Substitutions in an antibody Fv against an Actinomycetes ferredoxin

The target is ferredoxin from Actinomycetes: MKVTVDQDKCVSSGQCVLNASEVFDQRDEDGVVVLLESEPGPDQIDNARRAAAACPALAIEIQD

The starting Fv, with its heavy chain (HC) and light chain (LC) each numbered sequentially: VH: QVQLVQSGAEVKKPGSSVKVSCKASGYTFTSHAINWVRQAPGQGLEWMGWISPFTGYTYYNPKFKGRVTITADKSTSTAYMELSSLRSEDTAVYYCARNGYYNALDYWGQGTTVTVSS VL: DIVMTQSPDSLAVSLGERATINCRSSQSSLSSSSSKLLEWYQQKPGQPPKLLIYKVSNRASGVPDRFSGSGSGTDFTLTISSLQAEDVAVYYCFHQYNGLATFGGGTKVEIK

Here is the predicted structure of the unmutated complex.
């Protein structure tokens, strides 16, 4: 699995961090998503998929 | 300006279902998840699950999985929580609450009292 | 499964004195990002909960300076530096992790 983020699409909702805090963070100043791990391990796959599926504005992409 | 307005109190018999509504206004409904939280009389707060209204994706507290269904209607900016197979211990106030910035539950509905009695 | 343990269950504090409420996560290895999803809520009788503190230590809009949050890792604290009559309430910590969320058991604060 490979994960990418589009920070320009991010609406700072925090859904990515809520669902996968080992894979995503938010910038303190504006809450925009930050990618911590672009190739998450097996234990984070479901969390990363949920983050992408829940994310408003489709700021997260998953490639299998 | 952000408001979450819930449907009125309900009295239900054991074994039936209840569906509570939460009408959102004053913000972009699809940009924020809606959580459902309940509180039995004299007890603490208990998180039930959330929905992302943009995608319709739901996630549930395993305690309630199988009995709770959370839905959202984007055209009316309304979230719903349905609890089935009601028991007396489901008697509680049910709240909706929105995830705001940094996921905090920044706005809450007024609560809906559901009483389950025979 | 993450359990949030609050202590004490209740406390009585004289007006103007300090109240301290603790919250501990059962999750022993939280990342820096994970520990940031910690909030405190105030609930007065007959009212919905109200957000006090988000992201461990940030006061929500309109929350007085006497409320402060601190902590890291698994241990978090809400402090009311000088208790006022309007602060009589139940206080809950709340943690969100990997899509799940858990409230602490609550702490009832009363005036002595």
């Amino acid at each position: 699995m490979k994960v990418t983020v589009d920070q320009d699409k991010c609406v700072s909702s925090g859904q990515c961090v809520l669902n996968a805090s080992e894979v995503f963070d938010q910038r303190d100043e504006d809450g925009v998503v930050v990618l911590l791990e672009s190739e998450p391990g097996p234990d984070q796959i479901d969390n990363a998929r949920r983050a992408a599926a829940a994310c408003p504005a489709l700021a997260i992409e998953i490639q299998d | 300006q952000v408001q979450l307005v819930q449907s009125g109190a309900e009295v239900k018999k054991p074994g039936s279902s209840v569906k509570v509504s939460c009408k959102a206004s004053g913000y972009t409904f699809t940009s924020h998840a809606i959580n459902w939280v309940r509180q039995a009389p004299g007890q603490g707060l208990e998180w039930m699950g959330w929905i992302s209204p943009f995608t319709g994706y739901t996630y549930y507290n395993p305690k309630f999985k199988g009995r709770v269904t959370i839905t959202a209607d984007k055209s009316t900016s309304t979230a719903y929580m349905e609890l089935s197979s009601l028991r007396s211990e489901d008697t509680a106030v049910y709240y909706c609450a929105r995830n705001g910035y940094y996921n905090a539950l920044d706005y809450w509905g007024q609560g809906t009292t559901v009483t389950v009695s025979s | 499964d993450i359990v949030m343990t609050q202590s004490p269950d209740s406390l009585a504090v004289s007006l103007g004195e300090r109240a301290t409420i603790n919250c501990r996560s059962s999750q022993s290895s939280l990342s820096s990002s994970s520990s940031k999803l910690l909030e405190w809520y105030q609930q007065k009788p007959g009212q919905p909960p109200k957000l006090l503190i988000y992201k461990v230590s940030n006061r929500a809009s309109g929350v007085p300076d006497r409320f402060s949050g601190s902590g890291s890792g698994t241990d978090f604290t809400l402090t009311i530096s000088s208790l006022q009559a309007e602060d009589v309430a139940v206080y809950y910590c709340f943690h969100q992790y990997n899509g799940l969320a858990t409230f602490g058991g609550g702490t009832k604060v009363e005036i002595k």

All structures and binding changes here are computed predictions for each variant, and none is a measurement.

The first variant pairs HC S31H with HC A33L in CDR-H1, where S31 only grazes target S13 and P56, and A33 grazes target Q15. The pair is expected to enhance affinity and becomes the running best. H31 now packs against target V11, and L33 against Q15. The larger side chains probably fill space the small ones left empty, though neither can take the credit alone.

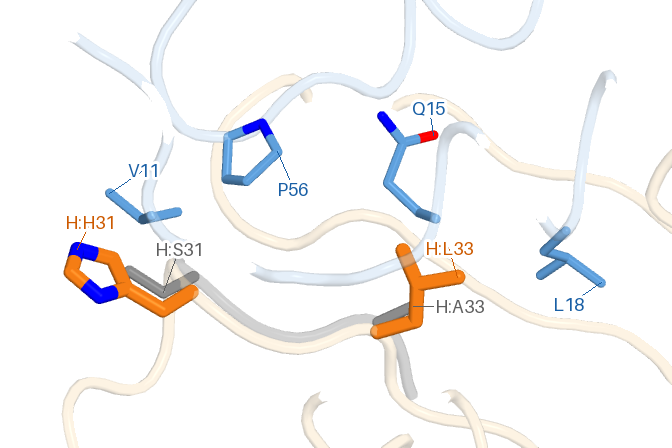
HC S31H and A33L near target V11, Q15, L18 and P56, with old side chains gray, new ones orange and target residues blue. In every panel, a dashed line is a polar contact in that particular model; the text counts only contacts that most of the models share.

LC L37F replaces a CDR-L1 leucine that rests on target V17. By the model, this variant is less likely to bind. The phenylalanine reaches both V17 and L18, but HC W50 loses its packing on L18, and LC N98 loses a hydrogen bond to target N47. The ring may be crowding a patch that other side chains already cover.

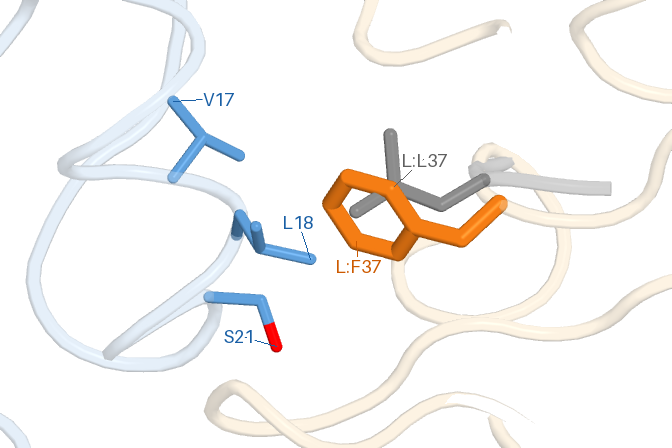
LC L37F with target V17, L18 and S21.

HC L33P puts proline in place of the leucine lying against target Q15. The substitution is predicted to be harmful, so leucine stays. Proline still touches Q15, but HC T55 slips off target A54 and the LC N98 bond to N47 disappears. Proline restricts the backbone and has no amide hydrogen, which could shift the surrounding loops.

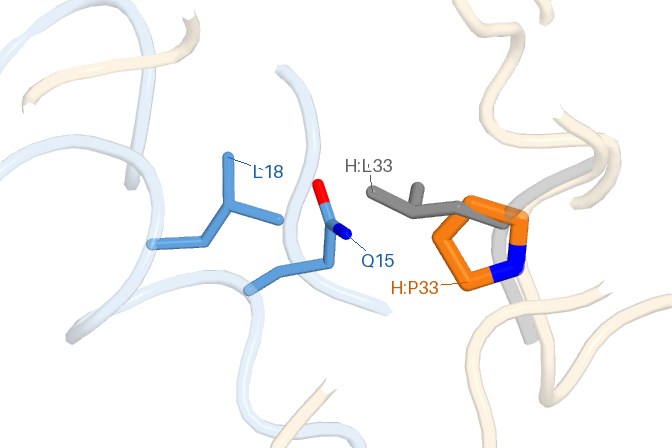
HC L33P with target Q15 and L18.

Next, HC H31Y comes with HC N103T. H31 packs on target V11, while N103, in CDR-H3, sits against target G14 and hydrogen-bonds to its backbone. Predicted affinity is about the same, and the running best is unchanged. Tyrosine keeps the V11 contact, and threonine trades the hydrogen bond for packing on V17 and L18 while staying against G14. Each substitution may be neutral, or the two may cancel.

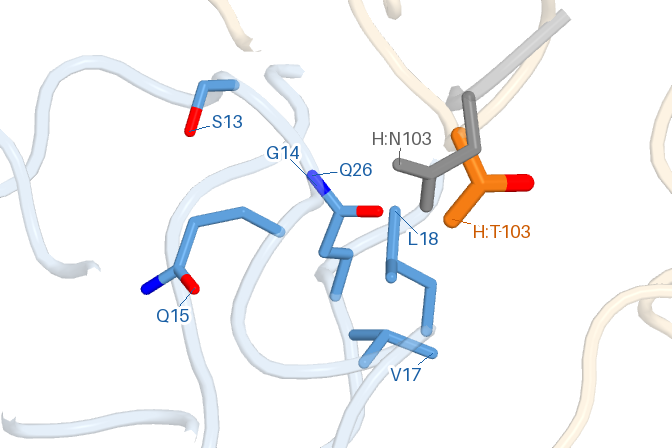
HC N103T with target S13, G14, Q15, V17, L18 and Q26.

HC Y102N removes a CDR-H3 tyrosine that packs on target G31 and hydrogen-bonds to the backbone of D28 and G31. The model treats this as harmless but no improvement, so it is not carried forward. Asparagine makes no lasting contact with the target, which suggests that the tyrosine contributes less than its bonds imply.

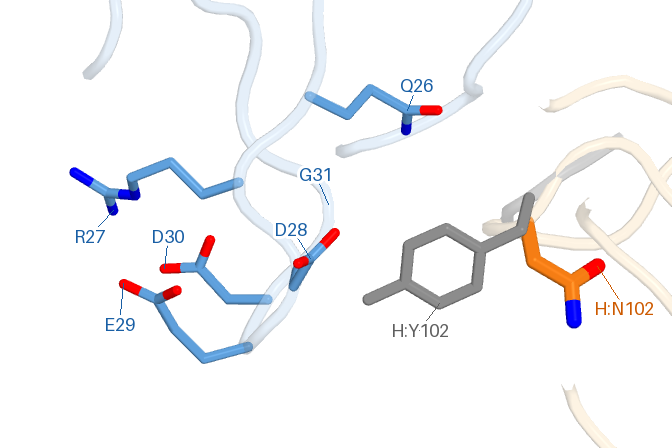
HC Y102N beside the target stretch from Q26 to G31.

HC Y57H and HC Y59T change two CDR-H2 tyrosines together. Y57 lies across target R50, A53 and A54, and Y59 both packs on R50 and hydrogen-bonds to it. A large reduction in affinity is expected, and both tyrosines stay. Histidine keeps only the R50 contact, and threonine hardly reaches that residue. Tyrosine can cover an arginine's long side chain while offering a hydroxyl to its tip, and the smaller replacements probably leave this helix poorly covered. How the loss divides between them is unknown.

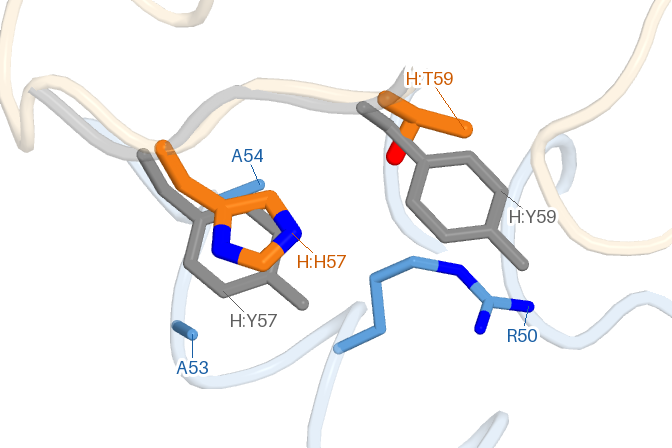
HC Y57H and Y59T with target R50, A53 and A54.

Another variant combines HC F54Y with LC L37F. F54, in CDR-H2, packs on target P56 and L58, and L37 on V17. The combination is predicted to be harmful and is dropped. Y54 touches P56 and A57 instead, while F37 again reaches L18 as HC W50 loses it. Since L37F is unfavorable by itself, it could account for the result, leaving the tyrosine's effect unclear.

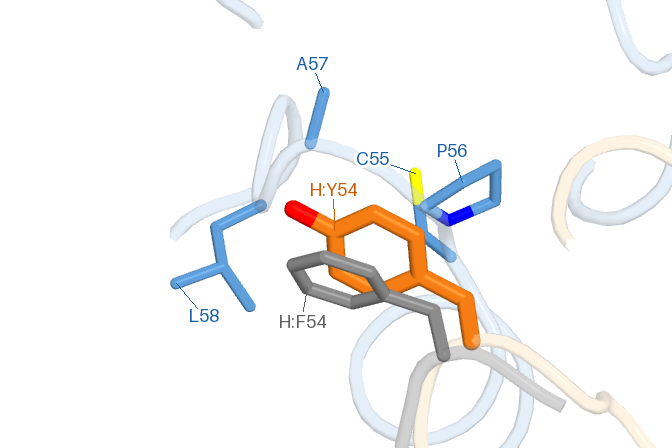
HC F54Y with target C55, P56, A57 and L58.

HC F54G takes away the side chain that lies on target P56 and L58. This variant is more likely to bind, by the model, and becomes the running best. Glycine only brushes P56, and HC T55 loses its contacts with target A53, although LC S31 gains a hydrogen bond to target E22. These contacts do not readily explain the gain. Perhaps glycine eases the turn of the loop or lets the Fv settle without a bulky group against P56.

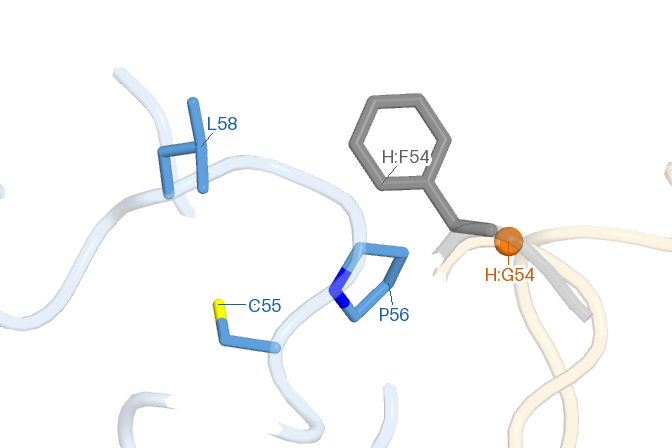
HC F54G with target C55, P56 and L58.

LC L100P alters a CDR-L3 leucine that makes only glancing contact with target L18. The model expects reduced affinity, so the running best stands. Proline has no stable target contact, and the hydrogen bonds from HC Y59 to R50 and from LC S31 to E22 are lost. The effect is probably indirect: neighboring LC N98 and G99 bond to target L18 through their backbones, and proline may strain that loop.

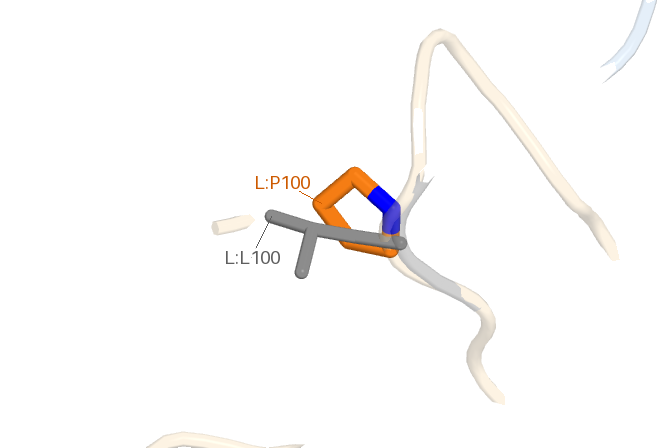
LC L100P, with no target residue close enough to be drawn.

With HC L33R, the leucine against target Q15 becomes a long, charged residue. The variant is predicted to be less likely to bind and is set aside. Arginine touches Q15 and L18, while HC W50 loses L18 and HC N103 loses its bond to G14. The charge gains no salt bridge, and is probably a poor match for the nonpolar surface around L18.

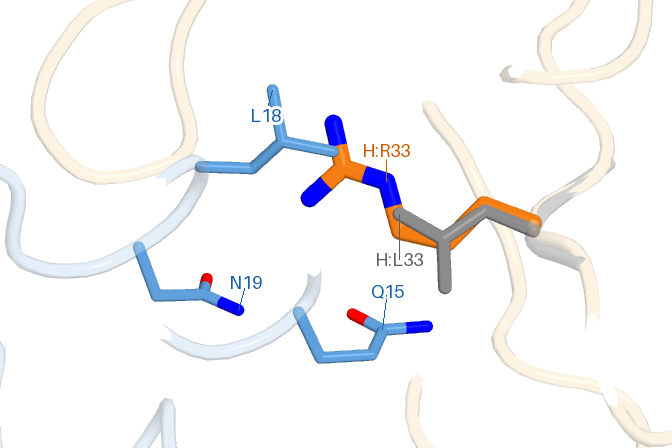
HC L33R with target Q15, L18 and N19.

LC G99S adds a side chain to the CDR-L3 glycine whose backbone hydrogen-bonds to that of target L18. The prediction is harmful, so glycine remains. Serine keeps the backbone bond and adds hydrogen bonds to target N19 and R50, but R50 loses its bonds to HC Y59 and the LC N98 backbone. The new hydroxyl seems to compete with partners that suit the arginine better.

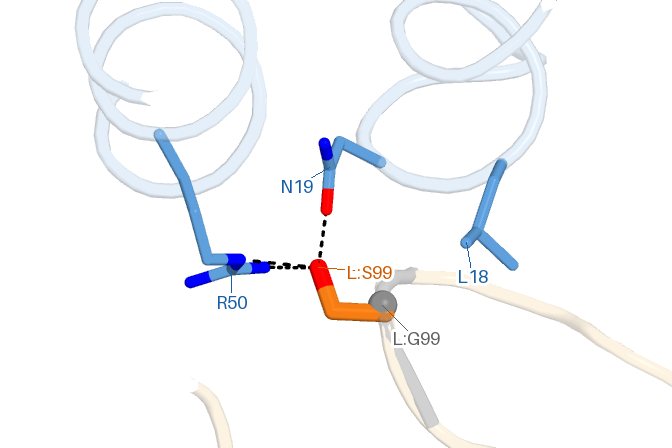
LC G99S with target L18, N19 and R50.

HC Y102D revisits the tyrosine that, in the current running best, packs on target Q26 and D28 and bonds to the backbone of R27 and D28. Expected affinity hardly moves, and tyrosine is retained. Aspartate has no persistent contact, and the salt bridge from LC K55 to target D28 also goes. Together with Y102N, this suggests that little depends on gripping this acidic stretch.

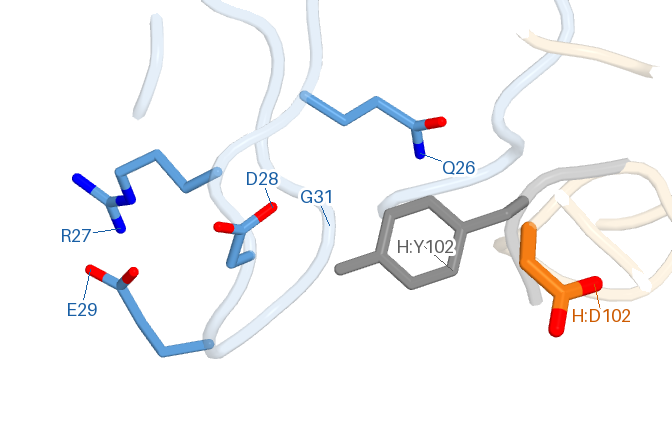
HC Y102D with target Q26, R27, D28, E29 and G31.

HC G54L restores bulk where glycine only skims target P56. It is expected to reduce affinity, so glycine is kept. Leucine packs on P56, and HC T55 regains A53 but loses A54, while the LC S31 bond to E22 breaks. With both phenylalanine and leucine faring worse than glycine, backbone freedom or clearance appears to matter more here than covering P56.

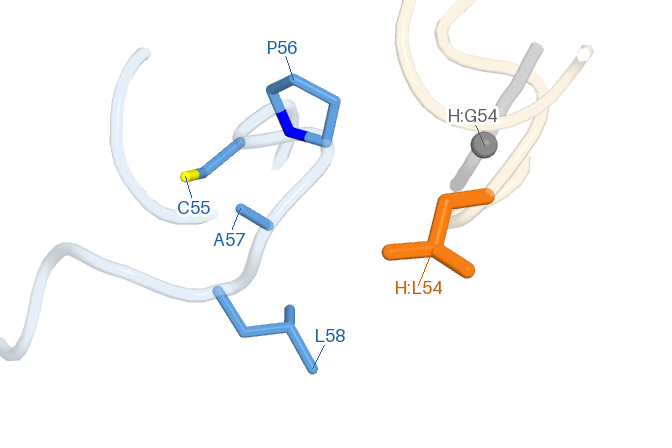
HC G54L with target C55, P56, A57 and L58.

HC N103A shortens the asparagine that packs on target G14 and bonds to its backbone. This substitution is predicted to be helpful and joins the running best. Alanine packs on G14 and L18, and the backbone of HC Y101 now supplies a hydrogen bond to G14. A small nonpolar group probably fits beside L18 while letting the main chains meet. Threonine also reached L18 with no overall gain, but it is larger and came with HC H31Y.

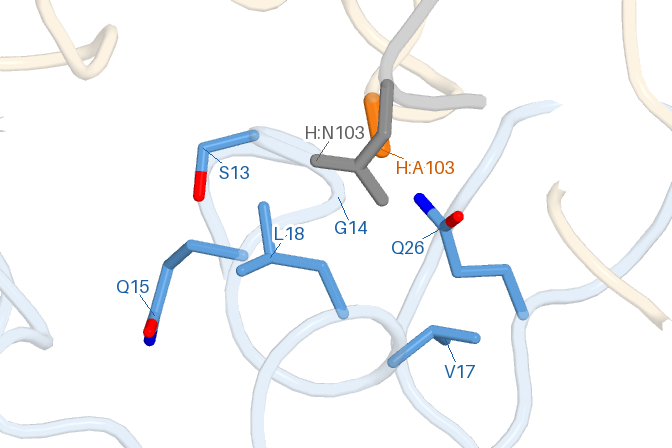
HC N103A with target S13, G14, Q15, V17, L18 and Q26.

HC W50V replaces the CDR-H2 tryptophan that spans target L18, N19, R50 and A54. By the model, the variant is far less likely to bind, and it is discarded. Valine makes no steady contact, HC Y59 loses its bond to R50, and CDR-H3 shifts its backbone bonding from target G14 to S12 and S13. The broad indole ring likely bridges two target helices across a gap that valine cannot fill.

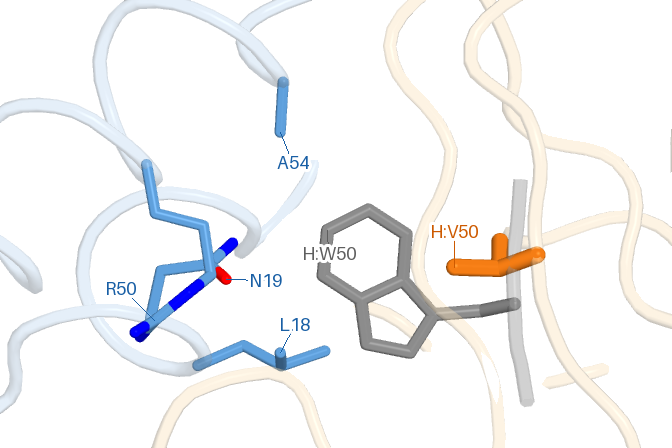
HC W50V with target L18, N19, R50 and A54.

The overall best carries HC S31H, A33L, F54G and N103A with an unchanged LC. It has a confidently modelled interface and is predicted to be far more likely to bind than the starting Fv: VH: QVQLVQSGAEVKKPGSSVKVSCKASGYTFTHHLINWVRQAPGQGLEWMGWISPGTGYTYYNPKFKGRVTITADKSTSTAYMELSSLRSEDTAVYYCARNGYYAALDYWGQGTTVTVSS VL: DIVMTQSPDSLAVSLGERATINCRSSQSSLSSSSSKLLEWYQQKPGQPPKLLIYKVSNRASGVPDRFSGSGSGTDFTLTISSLQAEDVAVYYCFHQYNGLATFGGGTKVEIK

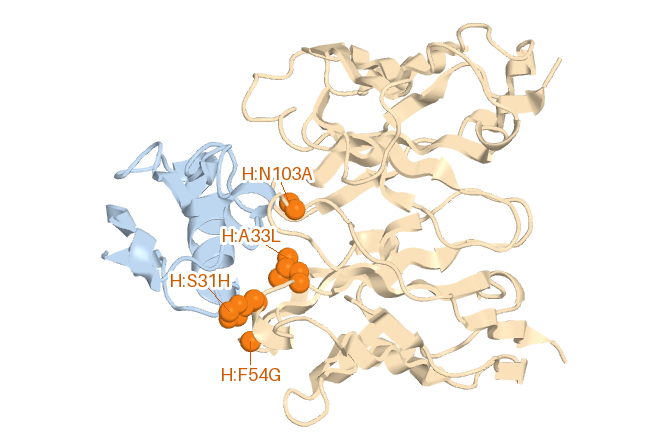
The final complex, with the target pale blue, the binder pale orange and side chains that differ from the start as orange spheres.

The predictions favor a binder centered on target L18 and the helix carrying R50, A53 and A54. That surface wants large aromatics: tryptophan at HC 50 and the tyrosine pair at HC 57 and 59, whose replacement brings the largest predicted losses. Around target V17 and L18, modest nonpolar side chains do best, with leucine at LC 37 and alanine at HC 103. Histidine at HC 31 and leucine at HC 33 are favored as a pair against V11 and Q15. Glycine is preferred at HC 54 beside P56, and at LC 99, where the backbone meets L18. HC 102 tolerates smaller polar residues.

The model argues against bulk at HC 54, an aromatic at LC 37, arginine at HC 33, and proline at HC 33 or LC 100. Above all, it disfavors added contacts that displace HC W50 from target L18 or HC Y59 from target R50, since every variant that loses either interaction is predicted to bind less well.